# Reading the interface between a nanobody and a HicA toxin

The target is a bacterial HicA family toxin from a type II toxin-antitoxin system.

Target sequence: MRKVEINRDKTYSSSELIKILEADGWQIHKVEGSHHQFKHPTKKGKVTVKHPDKNVPLPTTRAIWKQAGLL

Starting nanobody sequence: ELQLVESGGGLVQAGGSLTVSCAASGSGVRIFNMGWSRQAPGKERELVAEIGLLGTANYADTVKGRFTISRDNAKNTLYLQMNSLKPEDTAMYYCAALALYEGEKEVKRYWGQGTQVTVSG

In silico complex, binder last:
Amino acid sequence: MRKVEINRDKTYSSSELIKILEADGWQIHKVEGSHHQFKHPTKKGKVTVKHPDKNVPLPTTRAIWKQAGLL
Amino acid sequence: ELQLVESGGGLVQAGGSLTVSCAASGSGVRIFNMGWSRQAPGKERELVAEIGLLGTANYADTVKGRFTISRDNAKNTLYLQMNSLKPEDTAMYYCAALALYEGEKEVKRYWGQGTQVTVSG
Repeated sequence: MRKVEINRDKTYSSSELIKILEADGWQIHKVEGSHHQFKHPTKKGKVTVKHPDKNVPLPTTRAIWKQAGLL
Repeated sequence: ELQLVESGGGLVQAGGSLTVSCAASGSGVRIFNMGWSRQAPGKERELVAEIGLLGTANYADTVKGRFTISRDNAKNTLYLQMNSLKPEDTAMYYCAALALYEGEKEVKRYWGQGTQVTVSG
């Protein structure tokens, strides 16, 4: 059983976001330019992360967490 | 063309250790996740371990605490350190990579030909 922890009030780099997504089981599916799209074997939907990005703004970070089912 | 070549398989006693390796080569391709799957006779291929582009490792429950996946990005080489081996770990071990060819958008999975690991006793 994979366990991940996030801080809902922290901004993250795209690398940090991707590491957390990978720990939760998300796998790269598509790449279009800088947009990296991930799918999960048992969770519905897709998560898209612009990468590389040194600092993802808090609203975007929170949206990514919601898409990944981590909020 | 992406090529994945496994090596390091062999016969080992129960309780023993073994490291298998996978050398990845190819131009015009970007490699993301790499992993190991295994297939025992009469069984379906199962995921053993996977490591993401940025180093996040995930393991099957049956190998957690005994196996360690790692990769050397400079050499494009994937490793699986297998400790406390059991007869039920006997299988053909296959390297896999999620990769994207230049000019394409969809990431696809590619497989090596496998290396046999046999655990006796």

All structures and binding outcomes described here are computed predictions, not measurements.

## CDR3 at the target's strand

The first mutant, K105->G in the nanobody's CDR3, ranks worse than the starting design, which remains the baseline. K105 forms a backbone-to-backbone hydrogen bond with target V31, and its side chain lies against target E32 and makes a salt bridge with it. Glycine keeps none of this and only grazes target H29 and K30. Nanobody L100 also loses contact with target V31, although nanobody N58 gains a hydrogen bond to target R2. Glycine's flexibility probably loosens the backbone pairing.

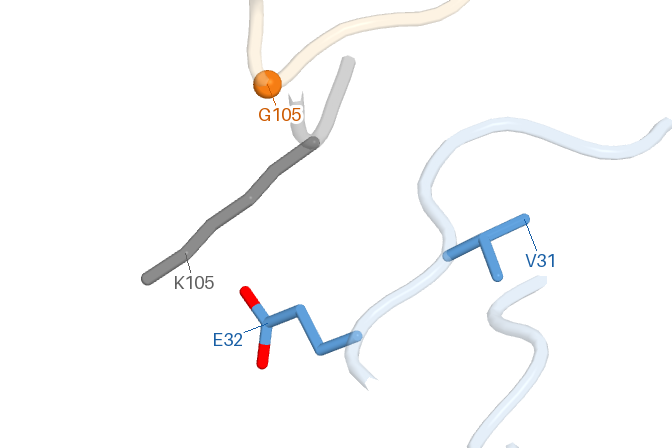
K105->G is shown beside target V31 and E32, with the old side chain in gray, the new residue in orange and target residues in blue. Each close-up shows one of several predicted models, with close polar atoms joined by dashes; the discussion ignores those that don't recur across predictions.

## CDR2 and CDR1 around the target's helix

The substitution L54->M in CDR2 is predicted to strengthen binding, and this mutant becomes the baseline. Leucine rests against S15, I18 and K19 on a target helix. Methionine keeps those contacts, reaches H51 in a target loop and adds a hydrogen bond from its backbone to target E22. Its longer, unbranched side chain may settle more easily on this surface while remaining hydrophobic.

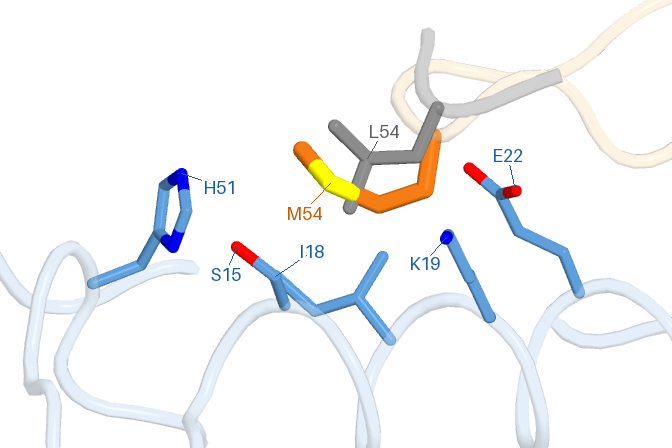
L54->M is shown with target S15, I18, K19, E22 and H51.

With N33->K in CDR1, predicted binding is far weaker. N33 makes only glancing contact with target E22, Q27 and I28, and lysine does no more with target W26 and Q27. The losses appear elsewhere, in the hydrogen bonds from nanobody R30 to target H36, nanobody E50 to target Q27, and nanobody T56 to the backbone of target K19. A long, charged side chain here may disturb its neighbors, so N33 stays.

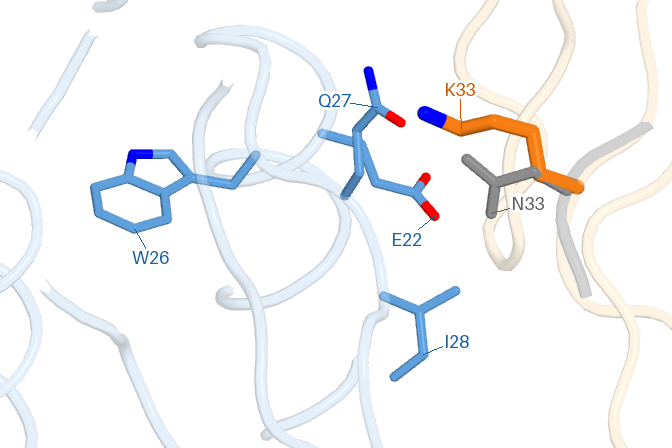
N33->K is shown with target E22, W26, Q27 and I28.

## Charge at the strand and the helix

Back in CDR3, K105->T scores about level with the baseline and is not adopted. Threonine preserves the backbone hydrogen bond with target V31 and the packing against target E32, giving up only the salt bridge. Set beside the glycine result, this suggests that backbone pairing and packing matter more here than the positive charge.

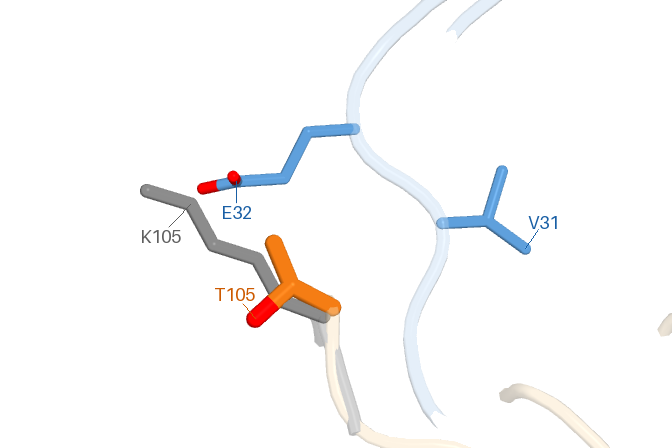
K105->T is shown with target V31 and E32.

The CDR2 mutant M54->D scores far below the baseline. Methionine contacts target S15, I18, K19, E22 and H51, but the aspartate mutant cannot be placed reliably on the target, so there are no new contacts to compare. A plausible reading is that a short, negatively charged side chain is poorly suited to a site near the target's hydrophobic I18 and acidic E22.

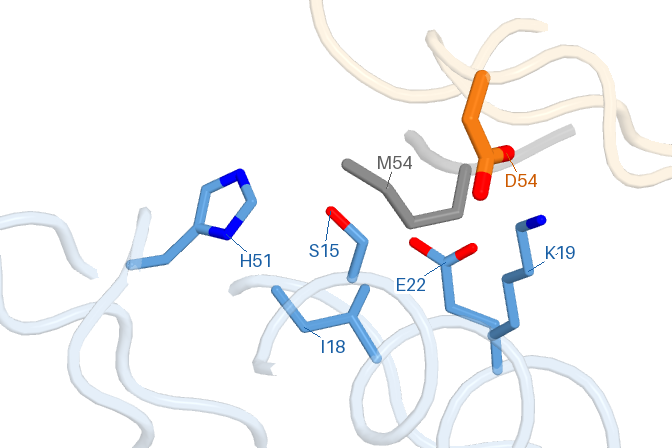
M54->D is shown with target S15, I18, K19, E22 and H51.

## CDR2 and the target's histidines

One position earlier in CDR2, L53->W outperforms the baseline in silico and is carried forward alongside M54. Leucine contributes only a hydrogen bond from its backbone to target E22. Tryptophan retains that bond and lays its rings against target I18, H36 and H51, spanning helix, strand and loop.

Some contacts are given up in exchange. Nanobody F32 leaves target V31, nanobody M54 leaves target H51, and nanobody N58 loses its hydrogen bond to the backbone of target E22. The broad aromatic contact appears to outweigh these losses.

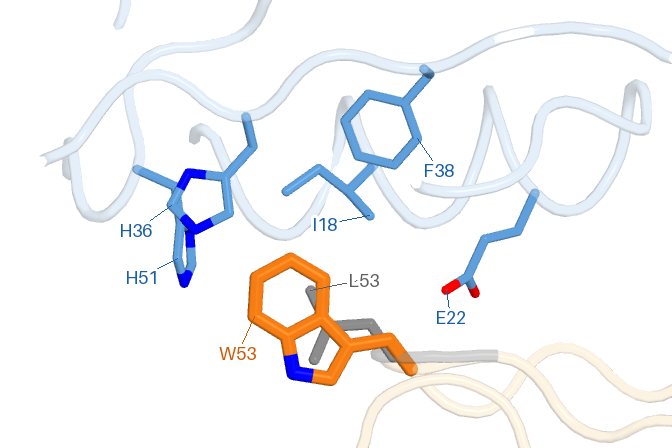
L53->W is shown with target I18, E22, H36, F38 and H51.

## CDR3 along target residues Q27 to E32

Repeated on the baseline that now carries W53, K105->T leaves predicted binding essentially unchanged, and lysine is retained. Threonine again holds the backbone bond with target V31 and stays against target E32 without a salt bridge. Seeing this in both backgrounds supports the idea that the ion pair adds little, as is common for salt bridges that compete with water.

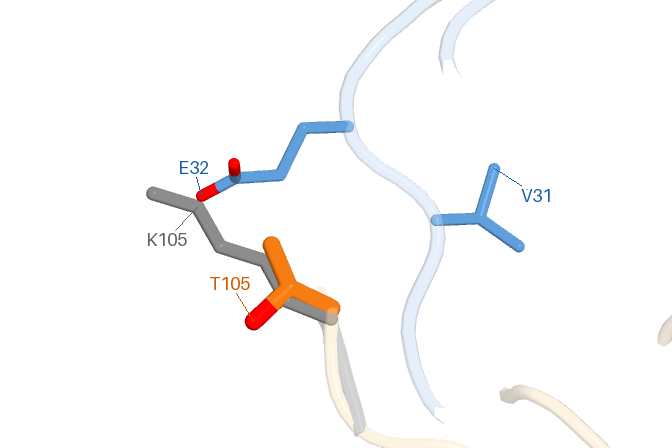
K105->T is shown in close-up beside target V31 and E32.

Further along CDR3, R109->E is predicted to weaken binding. Arginine only brushes target Q27, and glutamate has no lasting contact with the target. Nanobody N58 gains a hydrogen bond to target R2, but the mutant still falls short. The direct contacts explain little here. Because the target is rich in lysine and arginine, an added negative charge might have seemed helpful, which makes overall charge a poor guide in this case.

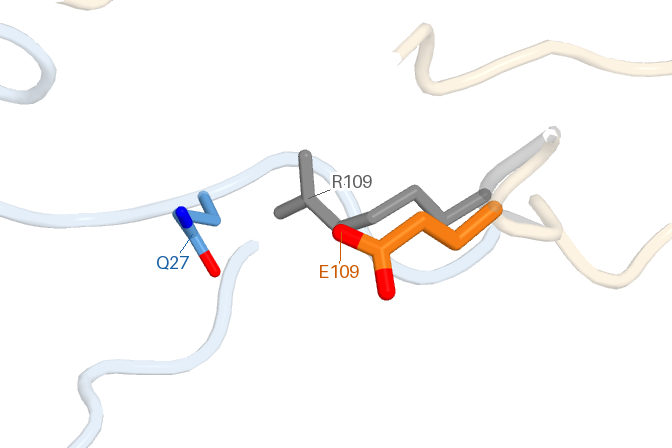
R109->E is shown with target Q27.

The nanobody substitution V107->W ranks far worse than the baseline. Valine sits against target I28 and H29 and pairs its backbone with that of H29. The tryptophan mutant yields no dependable model of the complex. Valine is compact and favors an extended backbone, so the likely problem is that a bulky ring does not fit where the two chains run so close together.

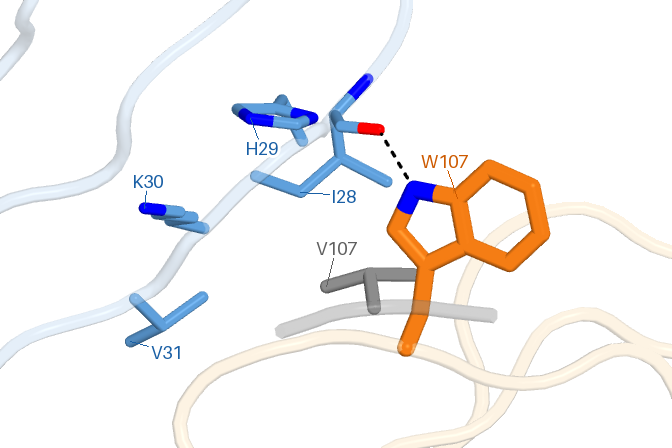
V107->W is shown with target I28, H29, K30 and V31.

The CDR3 mutant R109->T underperforms in silico. Threonine does not maintain even arginine's light contact with target Q27, and nanobody L98 loses its packing against target I28. Since threonine is neutral, an unwelcome negative charge cannot by itself explain the results at this position. Losing the arginine seems to carry a cost, perhaps through the way CDR3 is held.

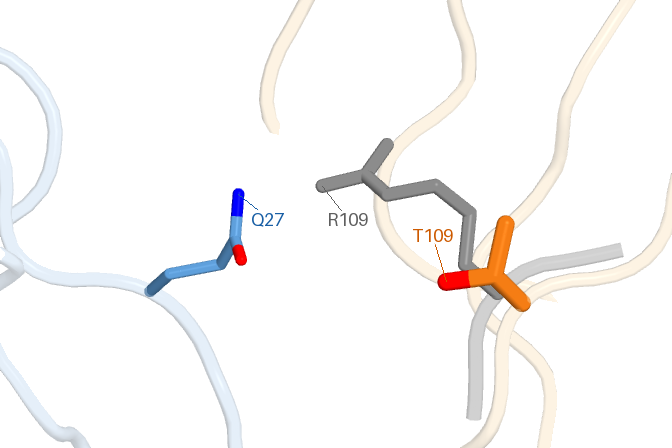
R109->T is shown with target Q27.

## The CDR2 loop beside target E22

Predicted binding is far weaker with W53->N in the nanobody. Asparagine loses the packing against target I18, H36 and H51, and the backbone hydrogen bond to target E22 dwindles to a faint contact. Neighboring nanobody M54 loses its own backbone bond to E22 as well. Nanobody F32 and N58 recover their earlier contacts with target V31 and E22, respectively, without making up the difference. The small polar residue seems both to uncover the patch and to unsettle the loop.

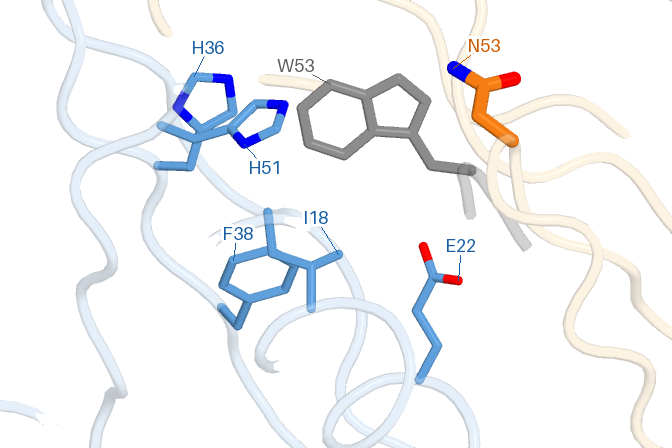
W53->N is shown with target I18, E22, H36, F38 and H51.

In the same loop, G55->R ranks on a par with the baseline, so glycine stays. Glycine lightly touches target E22, and arginine only skims target K19 and E22. Nanobody M54 gains a backbone hydrogen bond to target K19, and nanobody N58 gains both packing and a hydrogen bond with target R2, while nanobody R30 loses its bond to target H36. These changes may offset one another. Notice that placing arginine near a glutamate does not guarantee a salt bridge.

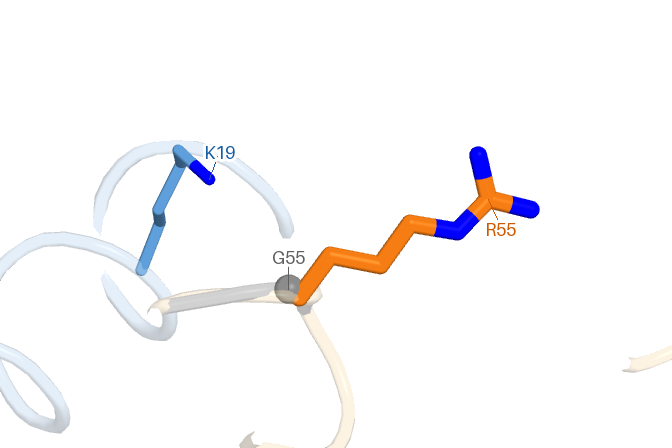
G55->R is shown with target K19.

## The CDR3 edge near target Q27

The nanobody mutant R109->D scores below the baseline. Like glutamate and threonine, aspartate gives up the slight contact with target Q27 and finds no stable partner on the target. All three replacements are shorter than arginine and lack its positive charge, so either reach or charge could matter. The contacts do not settle which.

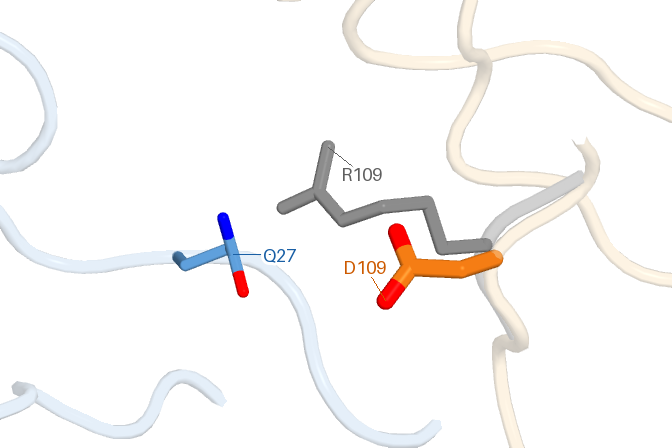
R109->D is shown with target Q27.

## CDR2 side chains around target I18

The CDR2 substitution W53->Q is predicted to weaken binding. Glutamine keeps the backbone hydrogen bond to target E22 but loses the packing against target I18, H36 and H51, while nanobody F32 returns to target V31. The setback is smaller than with asparagine, which also loses the loop's backbone bonds to E22. This comparison suggests that the aromatic packing and the backbone bonds each contribute.

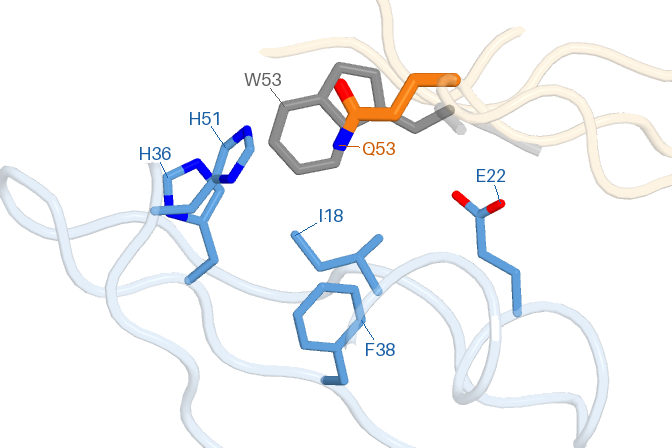
W53->Q is shown with target I18, E22, H36, F38 and H51.

At the adjacent nanobody position, M54->N ranks far worse than the baseline. Methionine's packing against target S15, I18 and K19 and its backbone bond to target E22 all fade to marginal contacts. Nanobody T56 also loses its hydrogen bond to the backbone of target K19 and its packing against target E22 and A23. Asparagine is uncharged, so the earlier aspartate result probably reflects short length and polarity as well as any effect of charge.

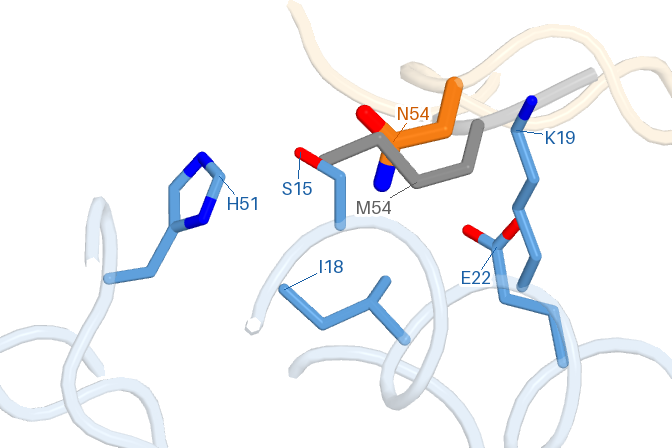
M54->N is shown with target S15, I18, K19, E22 and H51.

The nanobody mutant M54->W underperforms in silico by a wide margin. Tryptophan still covers target S15, I18 and K19 and even reaches target H51, but the backbone hydrogen bond to target E22 disappears. Nanobody T56 loses its bond to the backbone of target K19, and nanobody L98 comes away from target I28. Another large ring beside W53 may shift the nanobody's seating, so hydrophobicity alone does not appear to be enough.

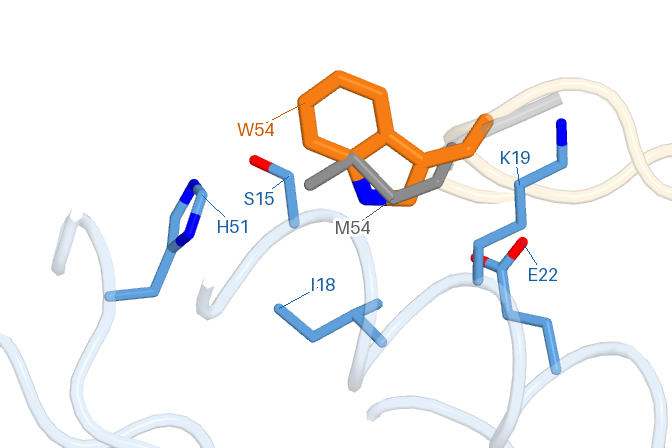
M54->W is shown with target S15, I18, K19, E22 and H51.

## The interface as a whole

The best design carries L53->W and L54->M, and it ranks far better than the starting nanobody.

Final nanobody sequence: ELQLVESGGGLVQAGGSLTVSCAASGSGVRIFNMGWSRQAPGKERELVAEIGWMGTANYADTVKGRFTISRDNAKNTLYLQMNSLKPEDTAMYYCAALALYEGEKEVKRYWGQGTQVTVSG

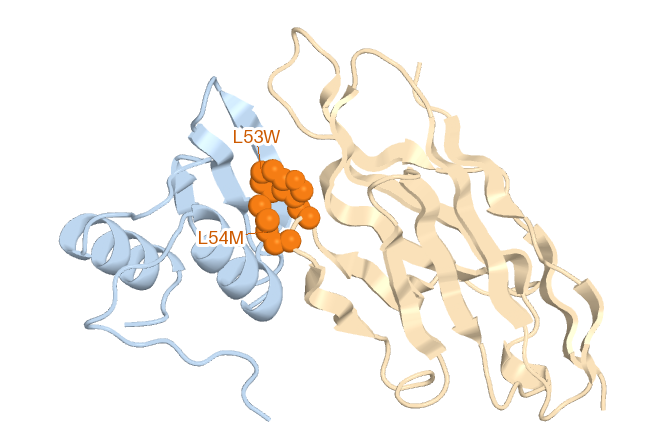
The whole final complex is shown with the target in pale blue, the nanobody in pale orange and the changed side chains, W53 and M54, as orange spheres.

Against this target, the predictions favor a CDR2 that covers the surface around target I18 while keeping its backbone hydrogen bonds to target E22. Nanobody position 53 does best with a large aromatic side chain that also reaches target H36 and H51. Position 54 does best with a flexible hydrophobic one, with methionine ahead of leucine. Nanobody T56 adds to the contact with the helix, while nanobody R30 and E50 form hydrogen bonds with target H36 and Q27.

Along the strand, the predictions favor backbone pairing of nanobody positions 105 and 107 with target V31 and H29, supported by nanobody F32 and L98 on target I28 and nanobody L100 on target V31. Lysine and threonine serve about equally at 105, and compact valine suits 107.

The nanobody changes they disfavor are polar replacements at 53, short polar or acidic residues at 54, tryptophan at 54 or 107, and glycine at 105. They also favor keeping nanobody N33 and R109, even though both make little direct contact with the target.